# Substitutions in a minibinder for a plectin/eS10 domain

The surface this binder covers is a stretch of β-strands flanked by loops, rich in aromatic side chains with a few lysines among them. It belongs to a plectin/eS10 N-terminal domain-containing protein from Heterotrichida. The structures are computed, and each reported effect comes from a model's assessment of the interface, with nothing measured.

Target sequence: MVLISKEERQKIYSYLLKEGTLVVKKDVGLEKHQDIPVPNLKVMMVCKSLKSKGHLVEKFNWQWYYFHLSEEGIRAMCEYLGLPTNIRPDYYKAPAVKRPVTDEDRPRRGFGRGRGRAKEE

Starting binder, 91 residues: GREAEAERILRRYAGKVRRAYARLRGDFPRFVAALKRILRELKREYGITSMSNEEVEAPLDIPAEPSSNPRVLLKFANTQVIALVEELRRQ

Predicted structure:
Amino acid sequence: MVLISKEERQKIYSYLLKEGTLVVKKDVGLEKHQDIPVPNLKVMMVCKSLKSKGHLVEKFNWQWYYFHLSEEGIRAMCEYLGLPTNIRPDYYKAPAVKRPVTDEDRPRRGFGRGRGRAKEE
Amino acid sequence: GREAEAERILRRYAGKVRRAYARLRGDFPRFVAALKRILRELKREYGITSMSNEEVEAPLDIPAEPSSNPRVLLKFANTQVIALVEELRRQ
């Protein structure tokens, strides 16, 4: 049984709540996960447990796991971290595009001028 | 060497992904299409035959119903670039 400390679990859960997604290489020999300062094996184990509970949705492709939080997973992370359950990960937020559009906001010709993607002068 | 070449390819294609994000982050269908094109180009340019185009593109099939956040596509596309470069090293 591999022990996962409270601090390690908090790092993983905080990352998940903030980003909403996590990619993990299936490589038990990696000392640390690329984005979370926790051994890769521990990140894999936590994520597989969360997937089993329905808190993560998993896609596996070419030795990489691609996870994202479910709605139940968002609540579970908030509850574990002692945070309000109305917090949403960054992936739930579309980048804000302030109206009105300025010349800098539109592509030019090709990628340039215009209004954003607009064609009209 | 080999490691230096792999790093150069990784930076080049991560750059293409980042520029597609900057240009197309507000247009989810076009952004998805551009990312798929970048991944196919990497596969083709370096002769990676162990993956089909469908397999290369599969991680970009993400749910859109909460909100189509382009940062998820960015992260997943960058990871697929890493996976393709790793496969190239094995060839």

At the start, the binder's helix 4 lies across target T21, V23, W64 and Y66. Helix 3 runs past target K59, N61 and H68, and binder loops reach target W62 and Y91. Each round makes substitutions in the parent sequence, the best design so far, and is judged against it.

## Along helix 4

Problem. Should we expect E86→R to boost binding?

Solution. No, expect a decline. Binder E86, in helix 4, forms a salt bridge with target K25. With arginine there, the model cannot place the binder reliably. A positive side chain facing a lysine may be repelled.

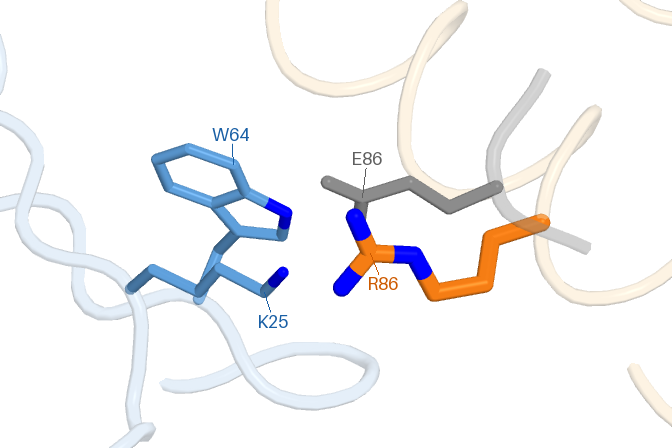
E86→R near target K25 and W64, with the old side chain gray, the new one orange and target residues blue. In every panel, a dashed line is a polar contact in that particular model; some don't hold up in repeat predictions, and the text doesn't count them.

Problem. How would you rate L24→N/K75→Y/T79→A as a change to predicted binding?

Solution. Very harmful, by prediction. Binder L24, in helix 1, has no regular contact with the target. In helix 4, K75 rests on target V23, and T79 on target V23, W64 and Y66. The variant has no dependable pose. Alanine may leave a gap over this nonpolar patch, but any of the three substitutions could be responsible.

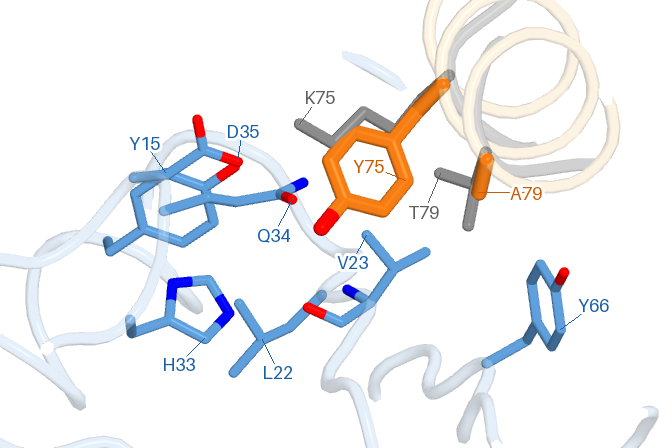
K75→Y and T79→A overlaid on the parent's pose, near target Y15, V23 and Y66.

Problem. Might the P70→E variant be expected to bind the target more poorly?

Solution. Yes, poorer binding is expected. Binder P70 sits at the start of helix 4, against target P95, and the variant's placement is uncertain. Glutamate is flexible and charged, so it probably makes a poorer partner for that nonpolar ring.

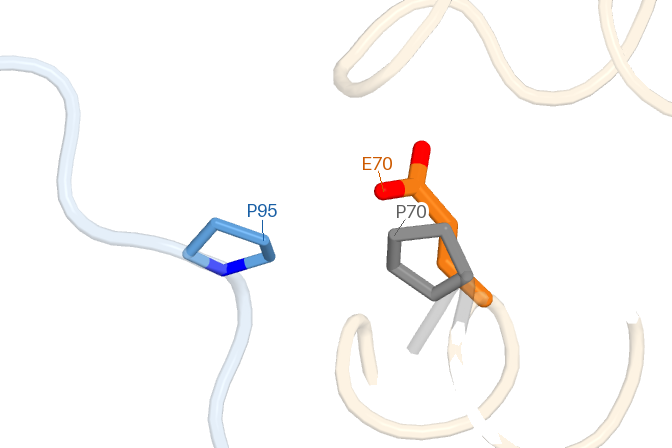
P70→E overlaid on the parent's pose, beside target P95.

Problem. What is K75→G likely to do to predicted binding?

Solution. Likely diminish it. The hydrocarbon stem of binder K75 can cover target V23, whereas glycine has no side chain and tends to loosen helices. Either may matter, since the model gives no clear arrangement for the variant.

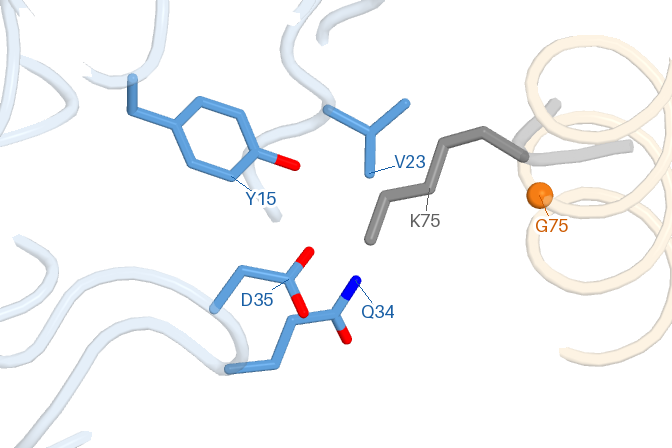
K75→G near target Y15, V23, Q34 and D35.

## The binder's loops and the target's aromatic residues

Problem. Would S50→F/P59→W/Q80→W be predicted to bind less well than the parent sequence?

Solution. Yes, weaker binding is predicted. Binder S50, in a loop, only grazes target W62, while F50 packs against it. In helix 3, W59 keeps the proline's contacts with target N61 and Y66 and adds a backbone hydrogen bond to target K59. In helix 4, Q80 packs against target Y66 and hydrogen-bonds to it, but W80 lies on target W62 instead. Losing that link may outweigh the new aromatic packing, though the substitutions are not tested separately.

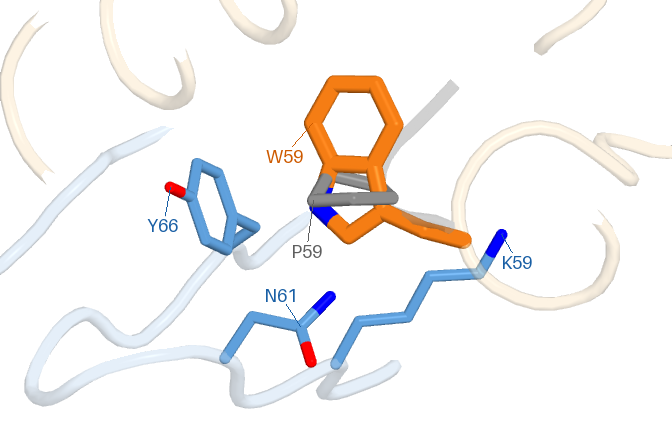
P59→W beside target K59, N61 and Y66.

Problem. Should we expect N69→R to boost binding?

Solution. No, expect about the same. Binder N69, in the loop before helix 4, hydrogen-bonds to the backbone of target D90 and Y91 and packs against Y91. R69 rests on target A94 instead, and the binder shifts. Binder R71 gains a salt bridge with target E19, and binder E87 a hydrogen bond to target W62. Gains and losses seem to cancel, and the parent sequence stays.

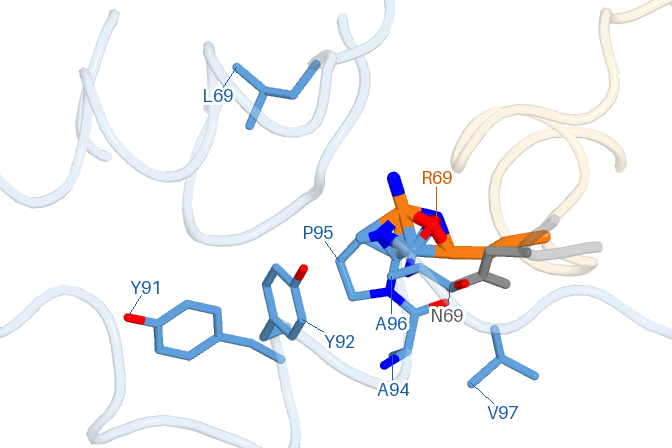
N69→R near target Y91, Y92, A94 and P95.

Problem. How would you rate F76→M?

Solution. Harmful, most likely. Binder F76, in helix 4, spans target T21, V23 and Y66. With methionine the predicted complex is unreliable. Both residues are hydrophobic, so the broad, flat ring may be what suits this patch.

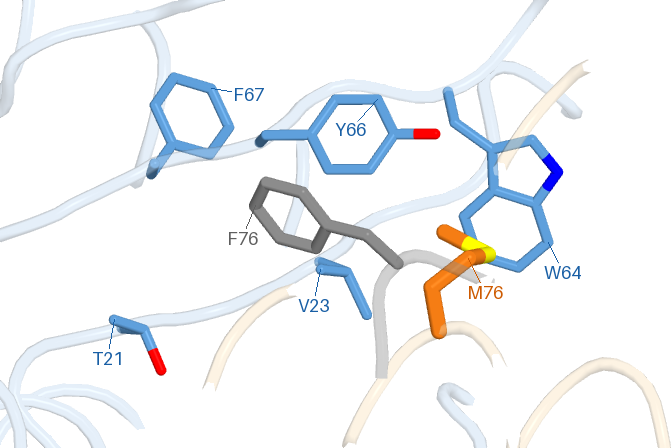
F76→M against target T21, V23 and Y66.

Problem. Might the M51→S variant be expected to bind more poorly?

Solution. Yes, poorer binding is predicted. Binder M51 reaches from a loop to lie on target W62. The variant finds no convincing pose, perhaps because serine is too short and polar to cover a tryptophan ring.

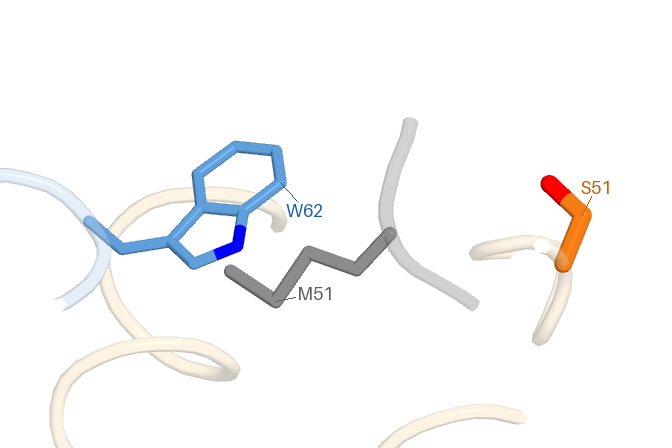
M51→S overlaid on the parent's pose, beside target W62.

Problem. What is M51→I/P59→F/F76→L likely to do to modelled binding?

Solution. Likely diminish it greatly. These substitutions reshape the binder's contacts with target W62, with N61 and Y66, and with T21, V23 and Y66, respectively. The model no longer settles on a placement. All three new residues are hydrophobic, which suggests that shape matters too, although no single one can be blamed.

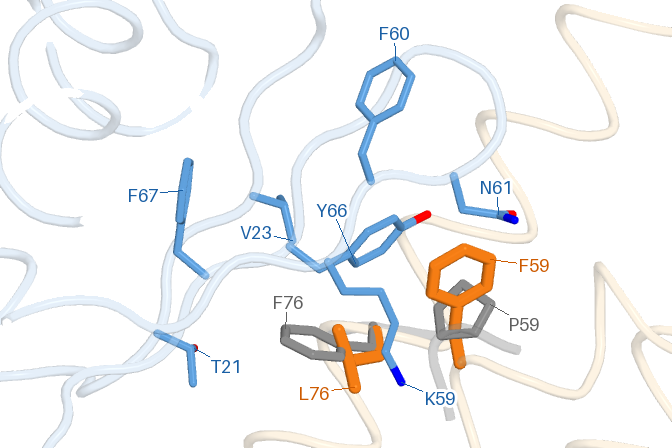
P59→F and F76→L overlaid on the parent's pose, near target T21, V23, N61 and Y66.

Problem. Would M51→W/D61→Q/R71→H be expected to bind less well than the parent sequence?

Solution. Yes, weaker binding is expected. Besides M51 on target W62, this changes binder D61 in helix 3, which has a backbone hydrogen bond to target K59, and R71 in helix 4, which just brushes target D90. Tryptophan may be too bulky, or the lost charges may matter. The pose is too uncertain to tell.

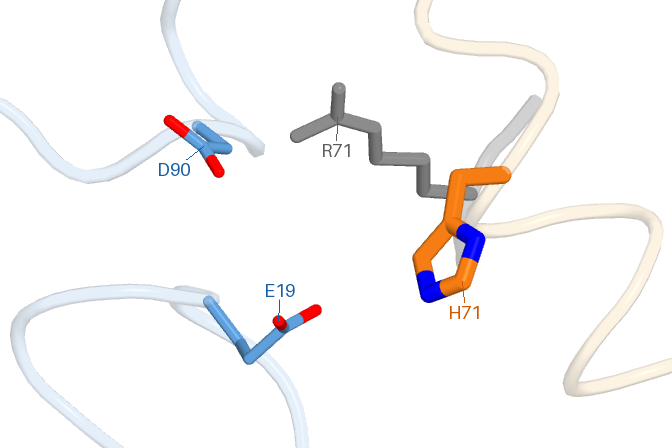
R71→H near target E19 and D90.

## Around target K25

Problem. Should we expect E86→S to boost binding?

Solution. No, expect essentially no change. Binder S86 gives up the salt bridge with target K25 and makes no lasting contact of its own. The bridge therefore appears dispensable, and its loss alone cannot explain the arginine result. The parent sequence keeps E86.

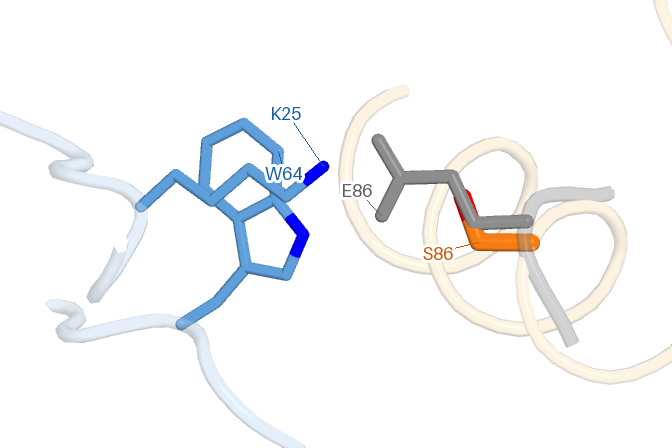
E86→S near target K25 and W64.

Problem. How would you rate S67→E/R71→K/E86→K?

Solution. Very harmful, most likely. Binder S67, in a loop, lightly touches target Y91 and Y92, and R71 is similarly marginal at target D90. K86 would set a positive charge opposite target K25. The variant cannot be placed with confidence. Repulsion would fit the arginine result, but the other two substitutions may contribute.

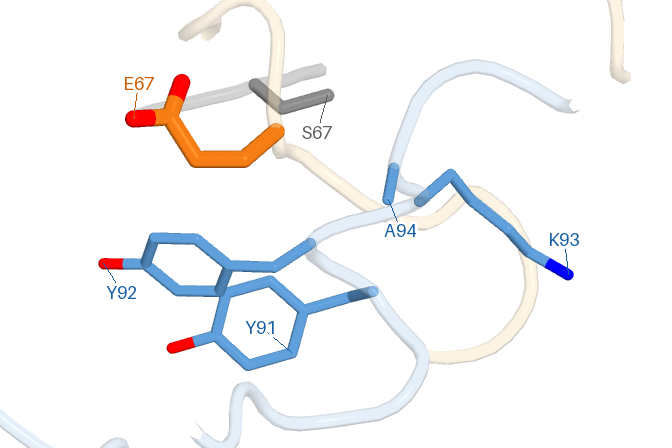
S67→E near target Y91, Y92, K93 and A94.

Problem. Might the L24→F/D61→N/E86→L variant be expected to bind more poorly?

Solution. Yes, poorer binding is expected. Binder L24 lies outside the interface, D61 meets target K59 through a backbone hydrogen bond, and leucine at 86 cannot pair with target K25. No trustworthy pose emerges to separate their effects.

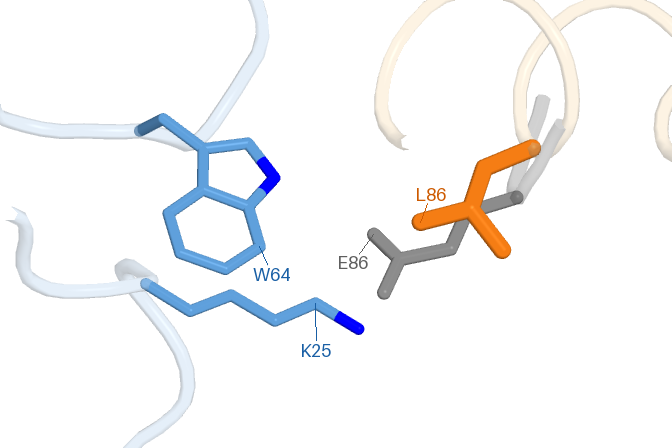
E86→L, one of this round's three substitutions, near target K25 and W64.

Problem. What is E86→L alone likely to do to predicted binding?

Solution. Likely diminish it sharply, and the binder's position is again unresolved. Serine also drops the salt bridge and is tolerated, so the trouble may be a bulky nonpolar group beside the charge of target K25. The contacts do not explain why the preceding triple substitution fares less badly.

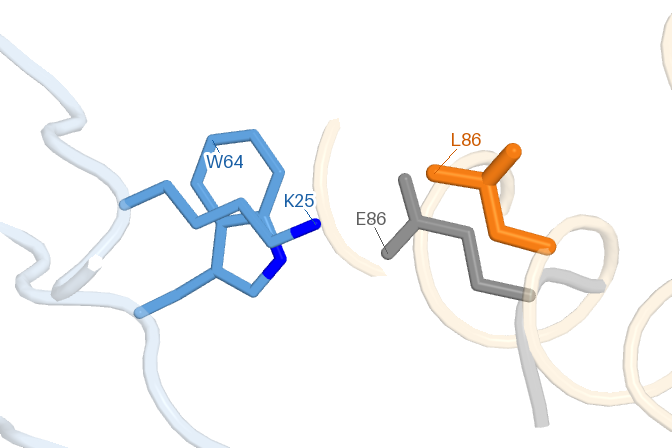
E86→L on its own, near target K25 and W64.

## The patch at target V23 and W64, and the binder's helix 2

Problem. Would T79→V be predicted to bind less well than the parent sequence?

Solution. No, better binding is predicted. Valine is about the size of threonine, with a methyl in place of the hydroxyl. Binder V79 touches the same target residues, V23, W64 and Y66, and probably suits their nonpolar surfaces better. The pose shifts, and the gain comes even though binder N69 stops packing on target Y91 and binder R71 approaches the like charge of target K18. This variant becomes the parent sequence.

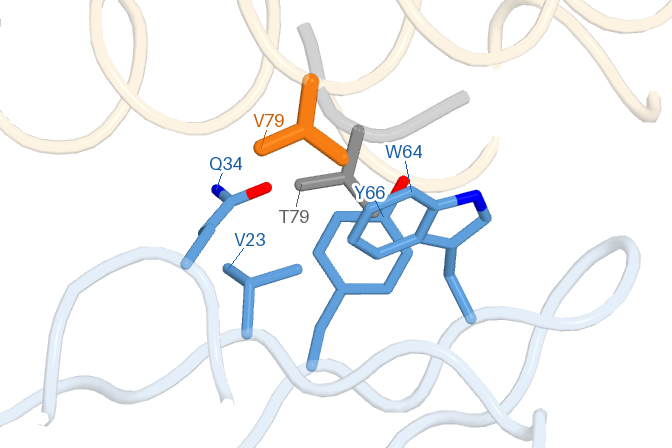
T79→V against target V23, W64 and Y66.

Problem. Should we expect I82→R to boost binding?

Solution. No, expect a decline. Binder I82, in helix 4, makes only glancing contact with target W64, and arginine packs against that ring. Elsewhere, binder E55 loses its packing on target W62, while binder R71 moves away from target K18. The loss at W62 may count for more than the new contact and the eased repulsion.

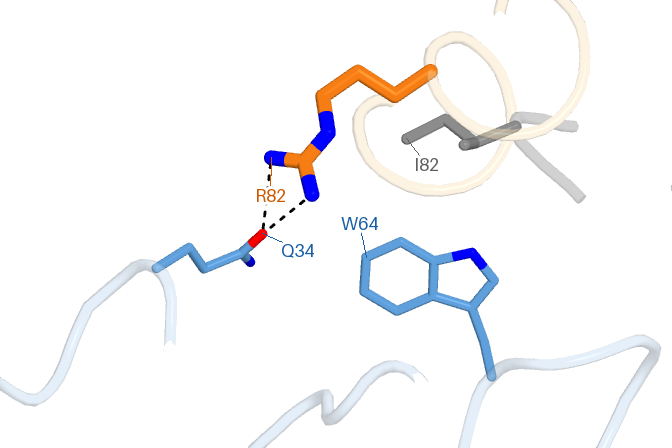
I82→R near target Q34 and W64.

Problem. How would you rate F28→E?

Solution. Very harmful, by prediction. Binder position 28, in helix 2, has no persistent target contact with either side chain. The pose moves, binder N69 regains target Y91 and binder R71 leaves target K18, none of which explains the drop. Phenylalanine may support the binder's own fold in a way that a charged residue cannot.

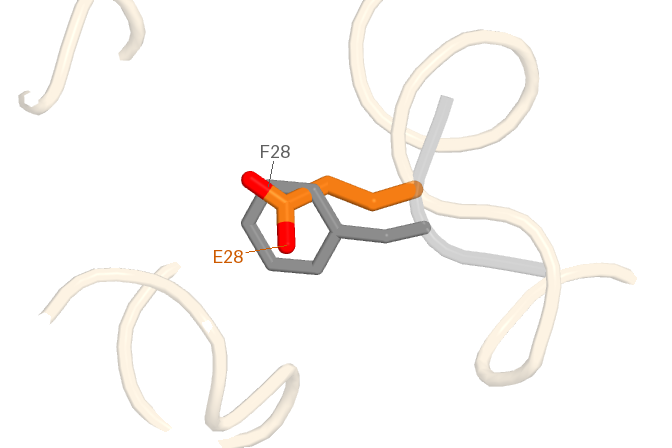
F28→E, with no target residue close enough to be drawn.

## Helices 3 and 4 near target T21

Problem. Might the G26→D/P63→A/P66→Y variant be expected to bind more poorly?

Solution. No, it is predicted to bind better. Binder positions 26, in a loop, and 63, in helix 3, make no stable target contact before or after. Binder P66, also in helix 3, lies on target Y91 and Y92, whereas the new tyrosine lies on target T21 and H68. The binder shifts, and its I62 gains packing on target K59 and Y66. Binder R71 loses both its salt bridge with target D90 and its proximity to target K18, and binder V72 leaves target Y91.

The new ring and a reseated helix 3 plausibly improve the fit across the strands, but the credit belongs to the three substitutions together. All are carried into the parent sequence.

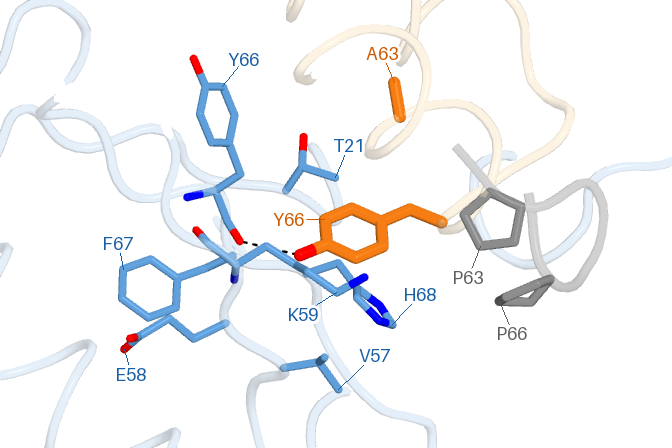
P66→Y and P63→A near target T21, K59, Y66 and H68, with the old binder overlaid on the new pose.

Problem. What is K75→G likely to do to predicted binding in this parent sequence?

Solution. Likely diminish it greatly. Binder K75 now hydrogen-bonds to target Y15 and to both the side chain and backbone of T21, and forms a salt bridge with target E19. Glycine keeps none of this. Binder S67 also loses its hydrogen bond to the backbone of target Y91, and binder E87 its hydrogen bond to target W62. The drop is larger than in the starting design, presumably because the lysine now does more.

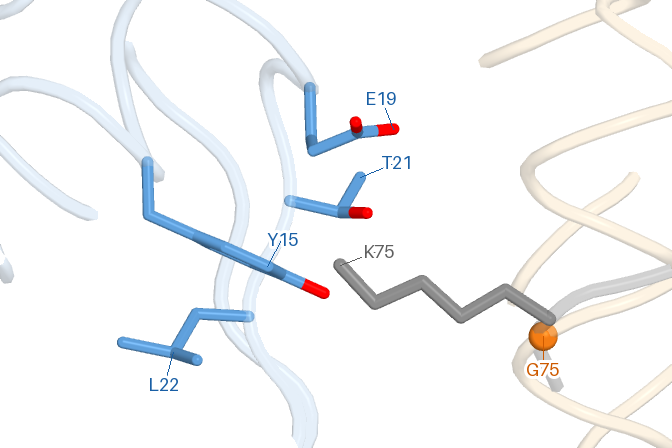
K75→G near target Y15, E19, T21 and L22.

## The whole interface

The best design carries G26→D/P63→A/P66→Y/T79→V. It is predicted to bind far better than the start, and its interface is modelled with confidence.

Final sequence: GREAEAERILRRYAGKVRRAYARLRDDFPRFVAALKRILRELKREYGITSMSNEEVEAPLDIAAEYSSNPRVLLKFANVQVIALVEELRRQ

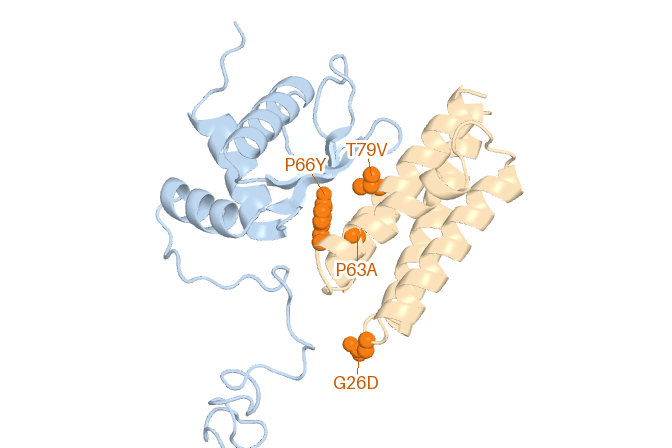
The final complex, with the target pale blue, the binder pale orange and the side chains that differ from the start as orange spheres.

The predictions favor close-fitting nonpolar side chains over target T21, V23, W64 and Y66, with phenylalanine at binder position 76 and valine at 79. Binder P59 and I62 extend this cover toward target N61 and K59. A tyrosine at binder position 66 lies on target T21 and H68, though its benefit is seen only alongside two other substitutions.

Around that center, they favor lysine at binder position 75 for target Y15, E19 and T21, methionine at 51 for target W62, and proline over glutamate at 70. Binder E55 and E87 also contact W62 in the final model. Opposite target K25, either glutamate or serine serves at binder position 86.

The predictions argue against a positive or bulky nonpolar residue at 86, arginine at 82, and stripping back the side chains at 51 or 75. They also disfavor trading the ring at 76 for methionine, or placing glutamate at 28, even though that position lies away from the target.